# Reshaping a minibinder against a phage tail assembly protein

The target was a phage tail assembly protein, or possibly one domain of it.

Target: MTTKKLPDYLKLNEQTGHIDITLARPLNVDGANVTVLRMREPTVADQEVAVDAAGSDASREIAMFANLCEVSPDQIRKMALRDYKRLQEAFVNFTI

Starting binder: NKRRKKIMKKLKKIGDKLVDERFEEYLEEFKKTDNPEEVAKEILKEIMLALIDEAGLEGFFSAMDLVQYFSPKFRKILKKAEKELKKKQ

Structure prediction before any mutation:
């Protein structure tokens, strides 16, 4: 039996269905240095909002992750790129 | 739309090359597994993450749209593994 294995920086909460993403670089969120972002499982509505939003594909993706992690898009934009890739990986684990 | 189409075409070629290079590895994984559906999911995730890295910030949604293109390829490999195991028995 193949066991699903997540990298150390992703932690699935099987009770709530969210994924905690440990950040390599702390992110300033309203004055607090945050080391973990929590991504909730995307719904069809979340995807619909992202598809209908204005702007470039990059801006819509940032807004989608901001919504799923309950932070602002500007806070997502300030993330280290390696940490942003961790959000993308979390999203893939929800959808595949 | 032409830019999105160009990115999709590039990502298909990259993914097809990766699948071709790893074909025998995937075939053997399907032959030895007790859970072929989980193997198919893990292989698909591996390919999709590689494509997301190639796509950059402007291509994330384009990469994610290719799940339907690659998923059937892994089902074909699974069927080939099953046929080869049947011939051994």
């Amino acid at each position: 039996m193949t066991t699903k294995k997540l990298p150390d920086y992703l932690k699935l909460n099987e009770q709530t269905g969210h994924i905690d993403i440990t950040l390599a670089r702390p992110l300033n969120v309203d004055g607090a240095n945050v080391t973990v972002l929590r991504m909730r499982e995307p719904t069809v509505a979340d995807q619909e909002v992202a598809v209908d939003a204005a702007g470039s594909d990059a801006s819509r993706e940032i807004a989608m992750f901001a919504n799923l992690c309950e932070v602002s898009p500007d806070q997502i934009r300030k993330m280290a790129l390696r940490d942003y890739k961790r959000l993308q990986e979390a999203f893939v684990n929800f959808t595949i | 739309n032409k830019r999105r189409k160009k990115i999709m075409k590039k990502l298909k070629k990259i993914g097809d090359k990766l699948v071709d290079e790893r074909f025998e590895e995937y075939l053997e994984e399907f032959k030895k597994t007790d859970n072929p559906e989980e193997v198919a999911k893990e292989i698909l995730k591996e390919i999709m993450l590689a494509l997301i890295d190639e796509a950059g910030l402007e291509g994330f949604f384009s990469a994610m749209d290719l799940v339907q293109y690659f998923s059937p390829k892994f089902r074909k490999i699974l069927k080939k593994a099953e046929k080869e195991l049947k011939k051994k028995q």

Every structure and binding outcome here was computed, and none was measured.

## The binder's loop and its flanking helices

The first candidate combined Leu57Ile and Phe60Gln, and its predicted binding trailed the starting design's. The binder's Phe60, on helix 3, had rested against target Glu61, Phe65, Gln88 and Phe91, whereas glutamine found no lasting partner. In the loop, Ile57 lost leucine's contact with target Tyr84, and the binder shifted. Removing an aromatic ring from a partly greasy patch was a plausible cost.

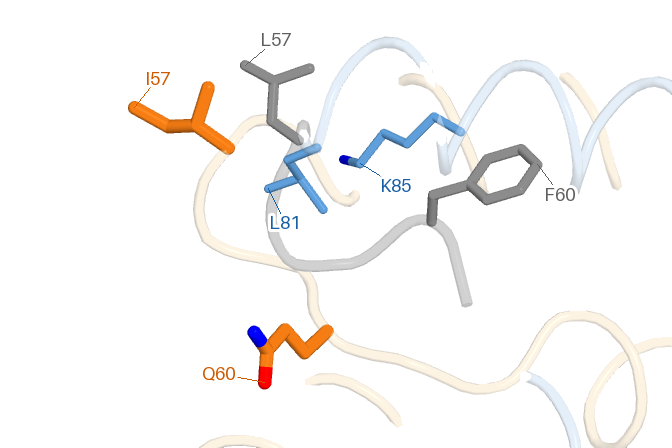
Phe60Gln and Leu57Ile near target Leu81 and Lys85, with the old binder laid onto the new pose, old side chains in gray, new ones in orange and target residues in blue. Throughout, dashed lines are the polar contacts of just the one model drawn; the discussion ignores those that don't recur across predictions.

Asn35Leu with Lys41Trp probably made a much worse binder. No reliable complex emerged. The binder's Asn35 had held no steady contact and Lys41 had only grazed target Ile96, so the old contacts did not explain the result.

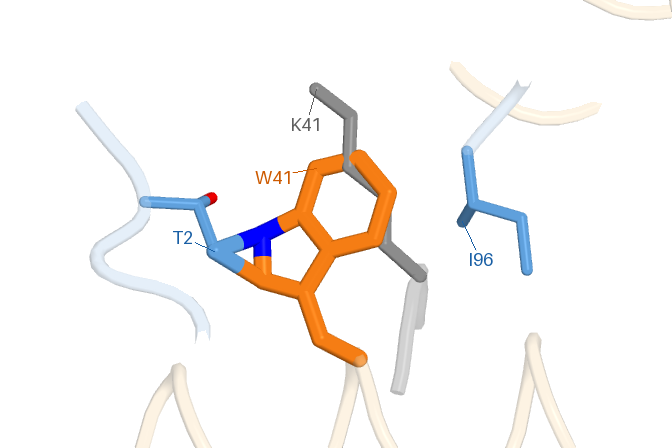
Lys41Trp with target Thr2 and Ile96.

With Glu42Arg, Leu44Phe and Leu49Val on helix 2, recognition was predicted to deteriorate sharply. The binder's Arg42 merely brushed the target, and Phe44 still met target Ile96. Leu49 had packed against target Glu89 and Val92, but valine hardly reached Glu89. The pose moved, perhaps because the shorter side chain no longer supported it.

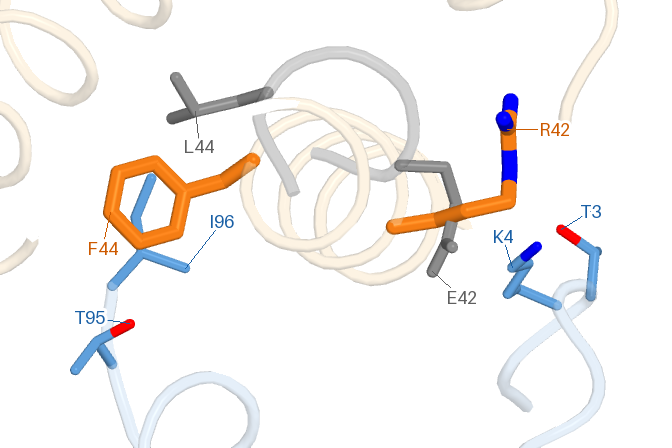
Glu42Arg and Leu44Phe with target Thr3, Lys4, Thr95 and Ile96.

The takeaway for Leu49Ala with Phe60Ile was a large drop in predicted binding. The binder had no dependable placement. Both swaps shrank hydrophobic side chains, which may have left too little to cover target Val92, Phe65 and Phe91.

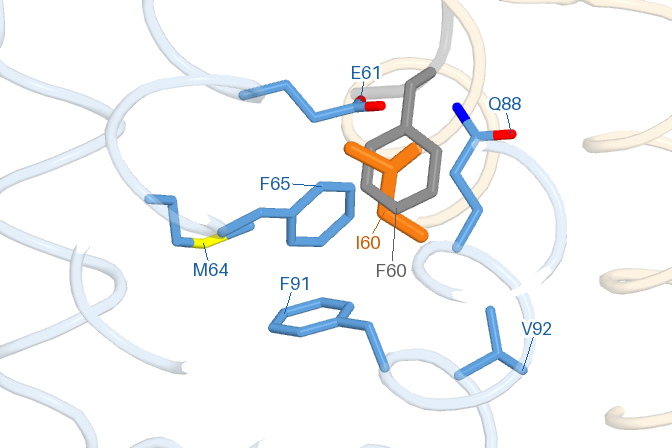
Phe60Ile with target Glu61, Met64, Phe65, Gln88, Phe91 and Val92.

The Glu38Asn, Glu58Arg and Phe60Trp candidate was modelled to engage the target far less strongly than the working design. No credible pose remained. Arginine removed the like-charge pairing of binder Glu58 with target Asp57, but tryptophan may have been too bulky for phenylalanine's place.

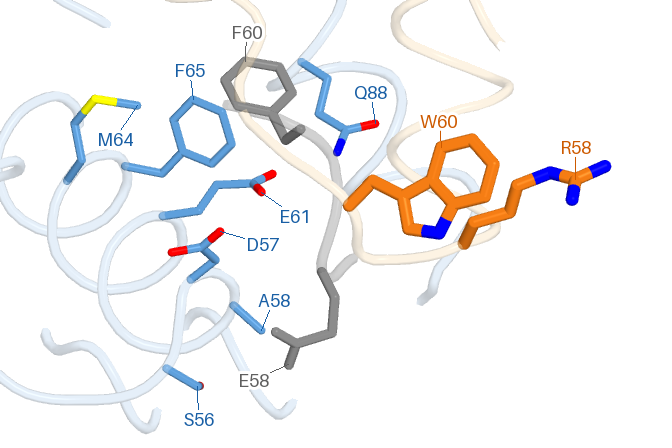
Phe60Trp and Glu58Arg laid onto the earlier design's pose, near target Asp57, Glu61, Met64 and Phe65.

## Around the target's C-terminal end

Predicted binding with Lys45Asp, Met48Tyr and Leu49Lys fell far behind the working design's. The complex could not be modelled reliably. The binder's Lys45 had lain along target Val92, Asn93 and Ile96, hydrogen bonding to Asn93, while Met48 and Leu49 covered Ile96 and Val92 respectively. A short acid, a bulky ring and a new charge probably suited this largely hydrophobic stretch poorly.

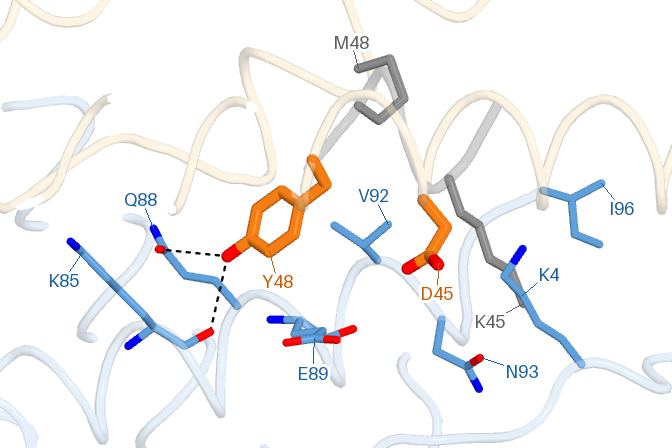
Lys45Asp and Met48Tyr near target Glu89, Val92, Asn93 and Ile96.

Lys5Arg with Met48Ile probably made a better binder, and this candidate became the working design. Binder position 5, on helix 1, had no steady target contact before or after, and Ile48 met target Ile96 just as methionine had. A stiffer, branched side chain may have fitted there more snugly, but the contacts did not explain the gain.

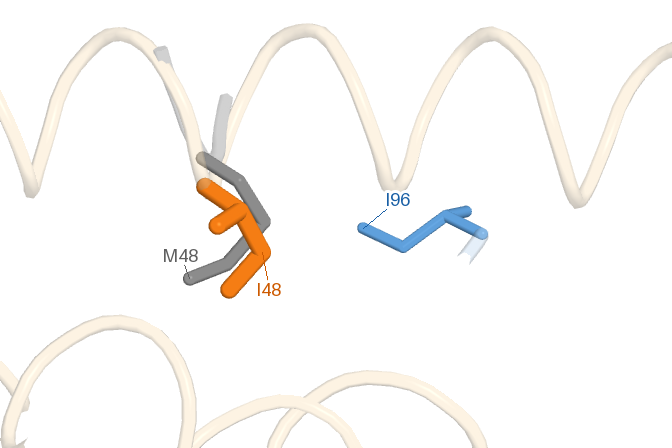
Met48Ile with target Ile96.

Once Glu42Ile, Lys45Leu and Ile48Thr were made, recognition was expected to deteriorate. The binder's Leu45 kept target Val92 and Asn93 but lost Ile96, along with the hydrogen bond to Asn93, which a leucine side chain cannot make. Thr48 touched both Val92 and Ile96 but brought a polar hydroxyl to them. Either change could have mattered, while position 42 stayed clear of the target.

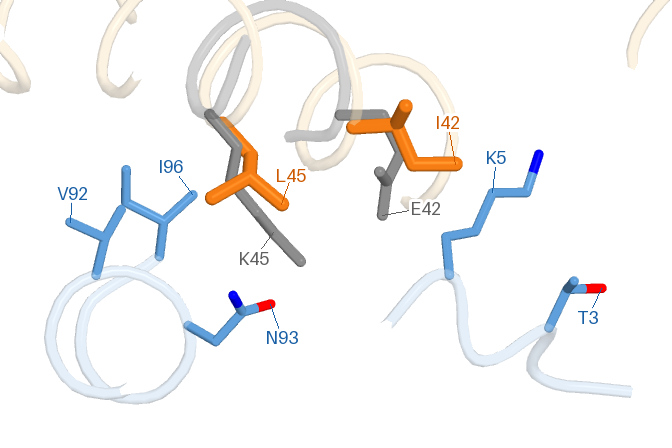
Lys45Leu and Glu42Ile near target Val92, Asn93 and Ile96.

## Near target Asp57 and Glu61

For Glu38Met, Glu58Gln and Val67Leu, the takeaway was weaker predicted binding. The binder's Gln58 removed the like charge beside target Asp57 but only skimmed Ser56, Asp57 and Ala58. Binder positions 38 and 67 kept their partners, target Thr2 and Ile96. These contacts offered no clear reason for the decline.

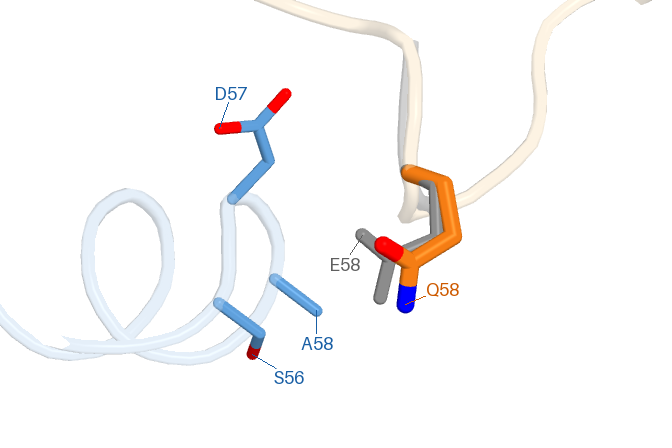
Glu58Gln with target Ser56, Asp57 and Ala58.

The Ile48Leu, Glu58Asp and Phe60Tyr candidate was computed to engage the target much less strongly. The binder's Leu48 still covered target Ile96 and added Val92, while Asp58 had no steady partner. Tyr60 hydrogen bonded to target Glu61, but lay against Ala58 and Tyr84 instead of Phe65 and Phe91. The pose shifted, suggesting that the added hydroxyl fitted poorly in the old aromatic site.

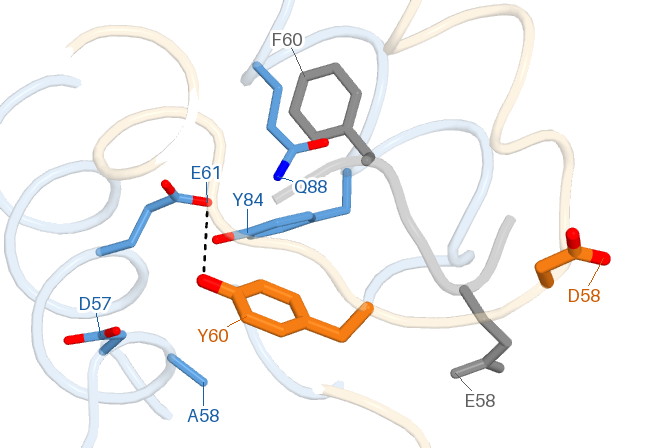
Phe60Tyr and Glu58Asp near target Asp57, Ala58, Glu61 and Tyr84, with the old binder laid onto the new pose.

Modelled binding with Lys41Met, Leu57Tyr and Phe61Leu lagged far behind the working design's. No trustworthy pose was found. The binder's Leu57 had packed against target Tyr84, and Phe61 against target Arg60, Glu61 and Met64. Tyrosine may have crowded the loop, though the swaps could not be separated.

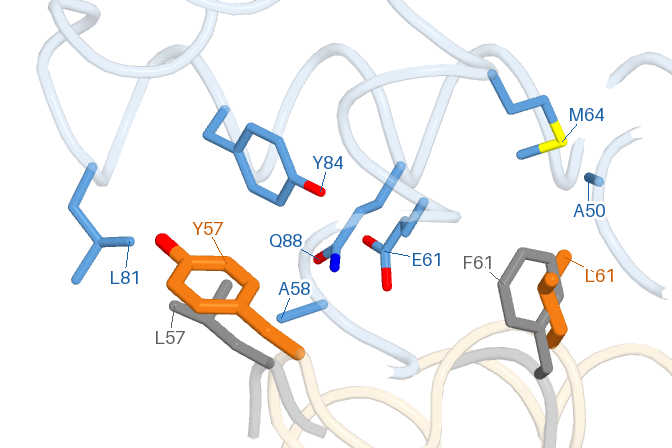
Phe61Leu and Leu57Tyr near target Glu61, Met64, Leu81 and Tyr84.

Glu42Asn with Phe61Leu probably made a much worse binder. Again the placement was uncertain. The binder's Glu42 had had no steady contact, which drew suspicion to the loss of the Phe61 ring in this setting, although asparagine can also weaken a helix.

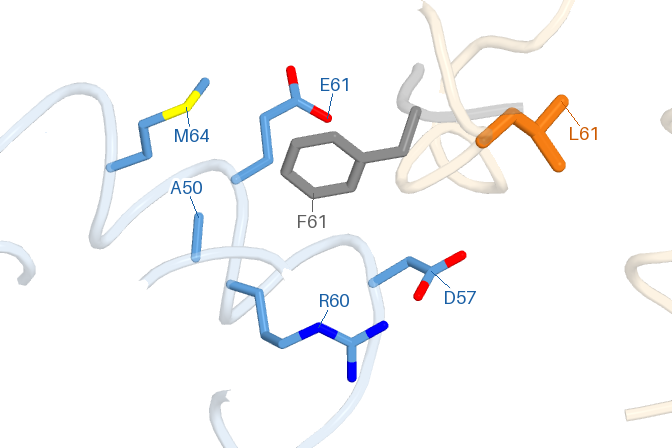
Phe61Leu laid onto the earlier design's pose, near target Asp57, Arg60, Glu61 and Met64.

With Lys45Pro, Ile48Leu and Glu58Val, recognition was predicted to deteriorate greatly. No convincing complex resulted. Proline removed the binder side chain that hydrogen bonded to target Asn93, and it may also have kinked helix 2, since it lacks the backbone NH that a helix relies on.

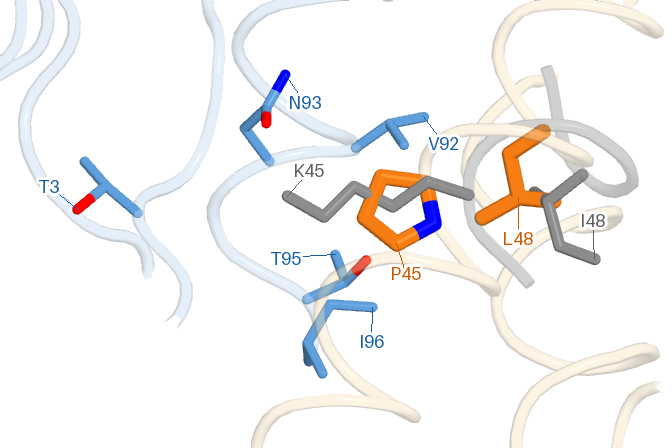
Lys45Pro and Ile48Leu near target Val92, Asn93, Thr95 and Ile96.

The takeaway for Glu58Gly, Phe61Leu and Gln68Pro was a large improvement in predicted binding, and all three entered the working design. Glycine removed the acid beside target Asp57, and the backbones of binder Gly58 and Phe60 now hydrogen bonded to target Glu61. Phe60 also gained target Met64, the only partner Leu61 retained. Binder position 68 still had no steady contact.

Glycine's small size and flexibility may have let the backbone settle against the target's carboxylate. Because Phe61Leu had also appeared in two much poorer candidates, its effect seemed to depend on the accompanying swaps, and no single swap could be credited.

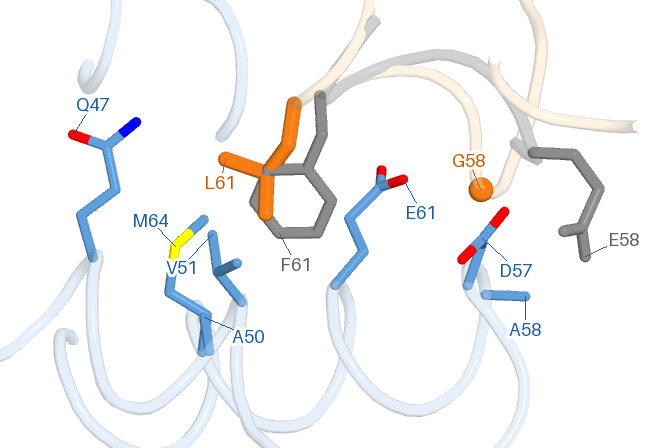
Phe61Leu and Glu58Gly near target Asp57, Ala58, Glu61 and Met64.

## Along helix 2 and the start of helix 3

The Glu37Leu, Leu44Lys and Lys45Glu candidate was predicted to engage the target far less strongly than the working design. The binder's Glu45 kept the hydrogen bond to target Asn93 but lost Val92 and Ile96, and it traded a like charge near target Lys4 for one near Glu89. Lys44 brought a charge to target Ile96, while position 37 remained uninvolved. The hydrogen bond apparently could not make up for poorer hydrophobic cover.

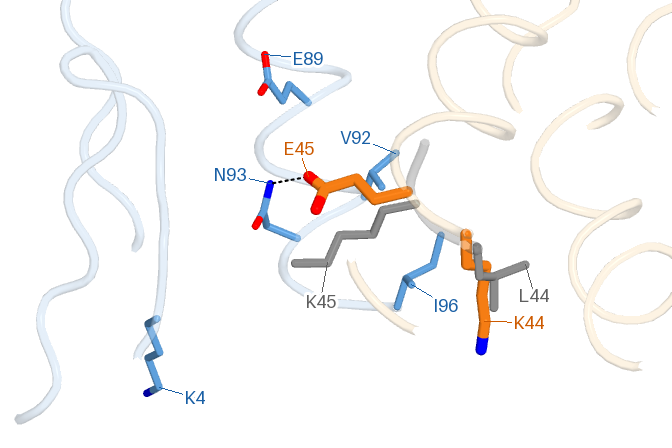
Lys45Glu and Leu44Lys with target Lys4, Glu89, Val92, Asn93 and Ile96.

Computed binding with Glu37Gln, Leu44Glu and Ile48Arg fell well short of the working design's, a large loss. Binder positions 44, 48 and 67 all lost target Ile96, and the Phe60 backbone lost its bond to target Glu61. Arg48 reached target Val92 and hydrogen bonded to Thr95, but that seemed a poor exchange for the hydrophobic cluster.

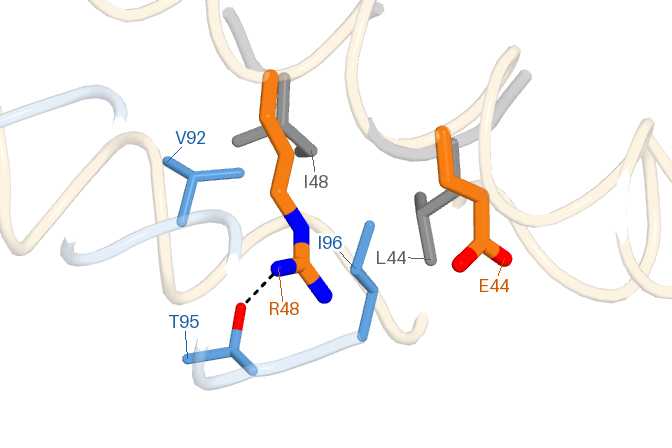
Ile48Arg and Leu44Glu with target Val92, Thr95 and Ile96.

Glu37Met with Gly59Pro probably made a much worse binder. Position 37 again had no steady contact. The binder's Gly59 had only grazed target Glu61, yet with proline the pose shifted, and neighbouring Phe60 lost both its backbone bond to Glu61 and its contact with target Met64. Proline's rigid ring may have disturbed the backbone shape at the start of helix 3.

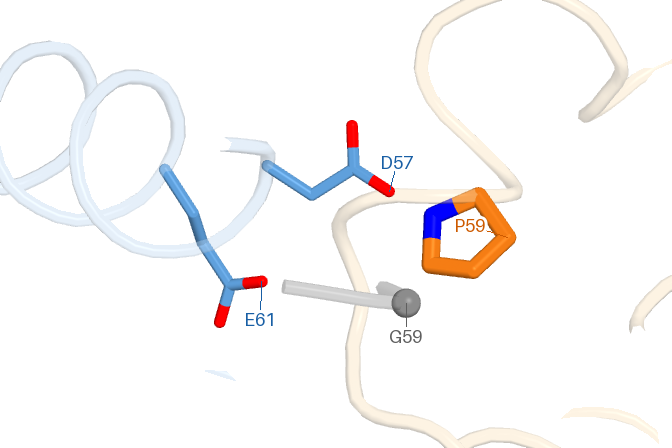
Gly59Pro with target Asp57 and Glu61.

## What the target wants from a binder

The best design overall carried Lys5Arg, Met48Ile, Glu58Gly, Phe61Leu and Gln68Pro. It was predicted to bind far better than the starting design, with a confidently modelled interface.

Final binder: NKRRRKIMKKLKKIGDKLVDERFEEYLEEFKKTDNPEEVAKEILKEIILALIDEAGLGGFLSAMDLVPYFSPKFRKILKKAEKELKKKQ

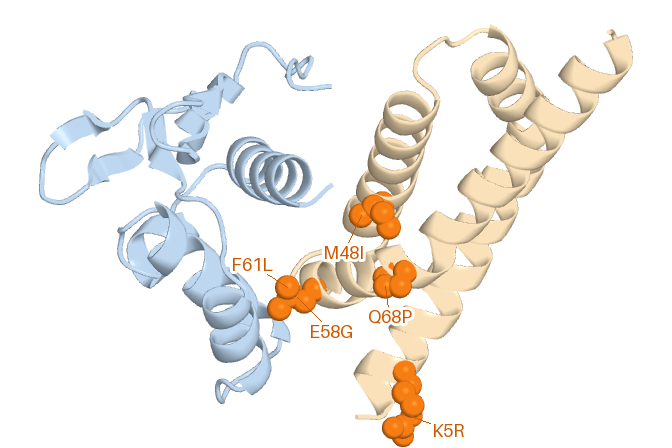
The whole final complex, with the target in pale blue, the binder in pale orange and side chains that differ from the start as orange spheres.

Every candidate combined swaps, so preferences at single positions remained inferences. The predictions favored hydrophobic cover for the target's C-terminal end, with binder Leu44, Ile48 and Val67 around Ile96, and Leu49 against Glu89 and Val92. Binder Lys45 supplied both packing and a hydrogen bond to target Asn93. Binder Ile52 against target Gln88, and Met64 against target Phe91 and Val92, also carried the interface but were never varied.

At the other end, the predictions favored binder Leu57 against target Tyr84, and Phe60 against target Phe65 and Phe91. They favored glycines at binder positions 58 and 59, with the nearby backbone hydrogen bonding to target Glu61. Binder Leu61 against target Met64 was favored only alongside Gly58 and Pro68.

The predictions argued against charged side chains at binder positions 44, 48 and 49, shrinking Leu49, replacing Lys45 or Phe60, and proline at 45 or 59.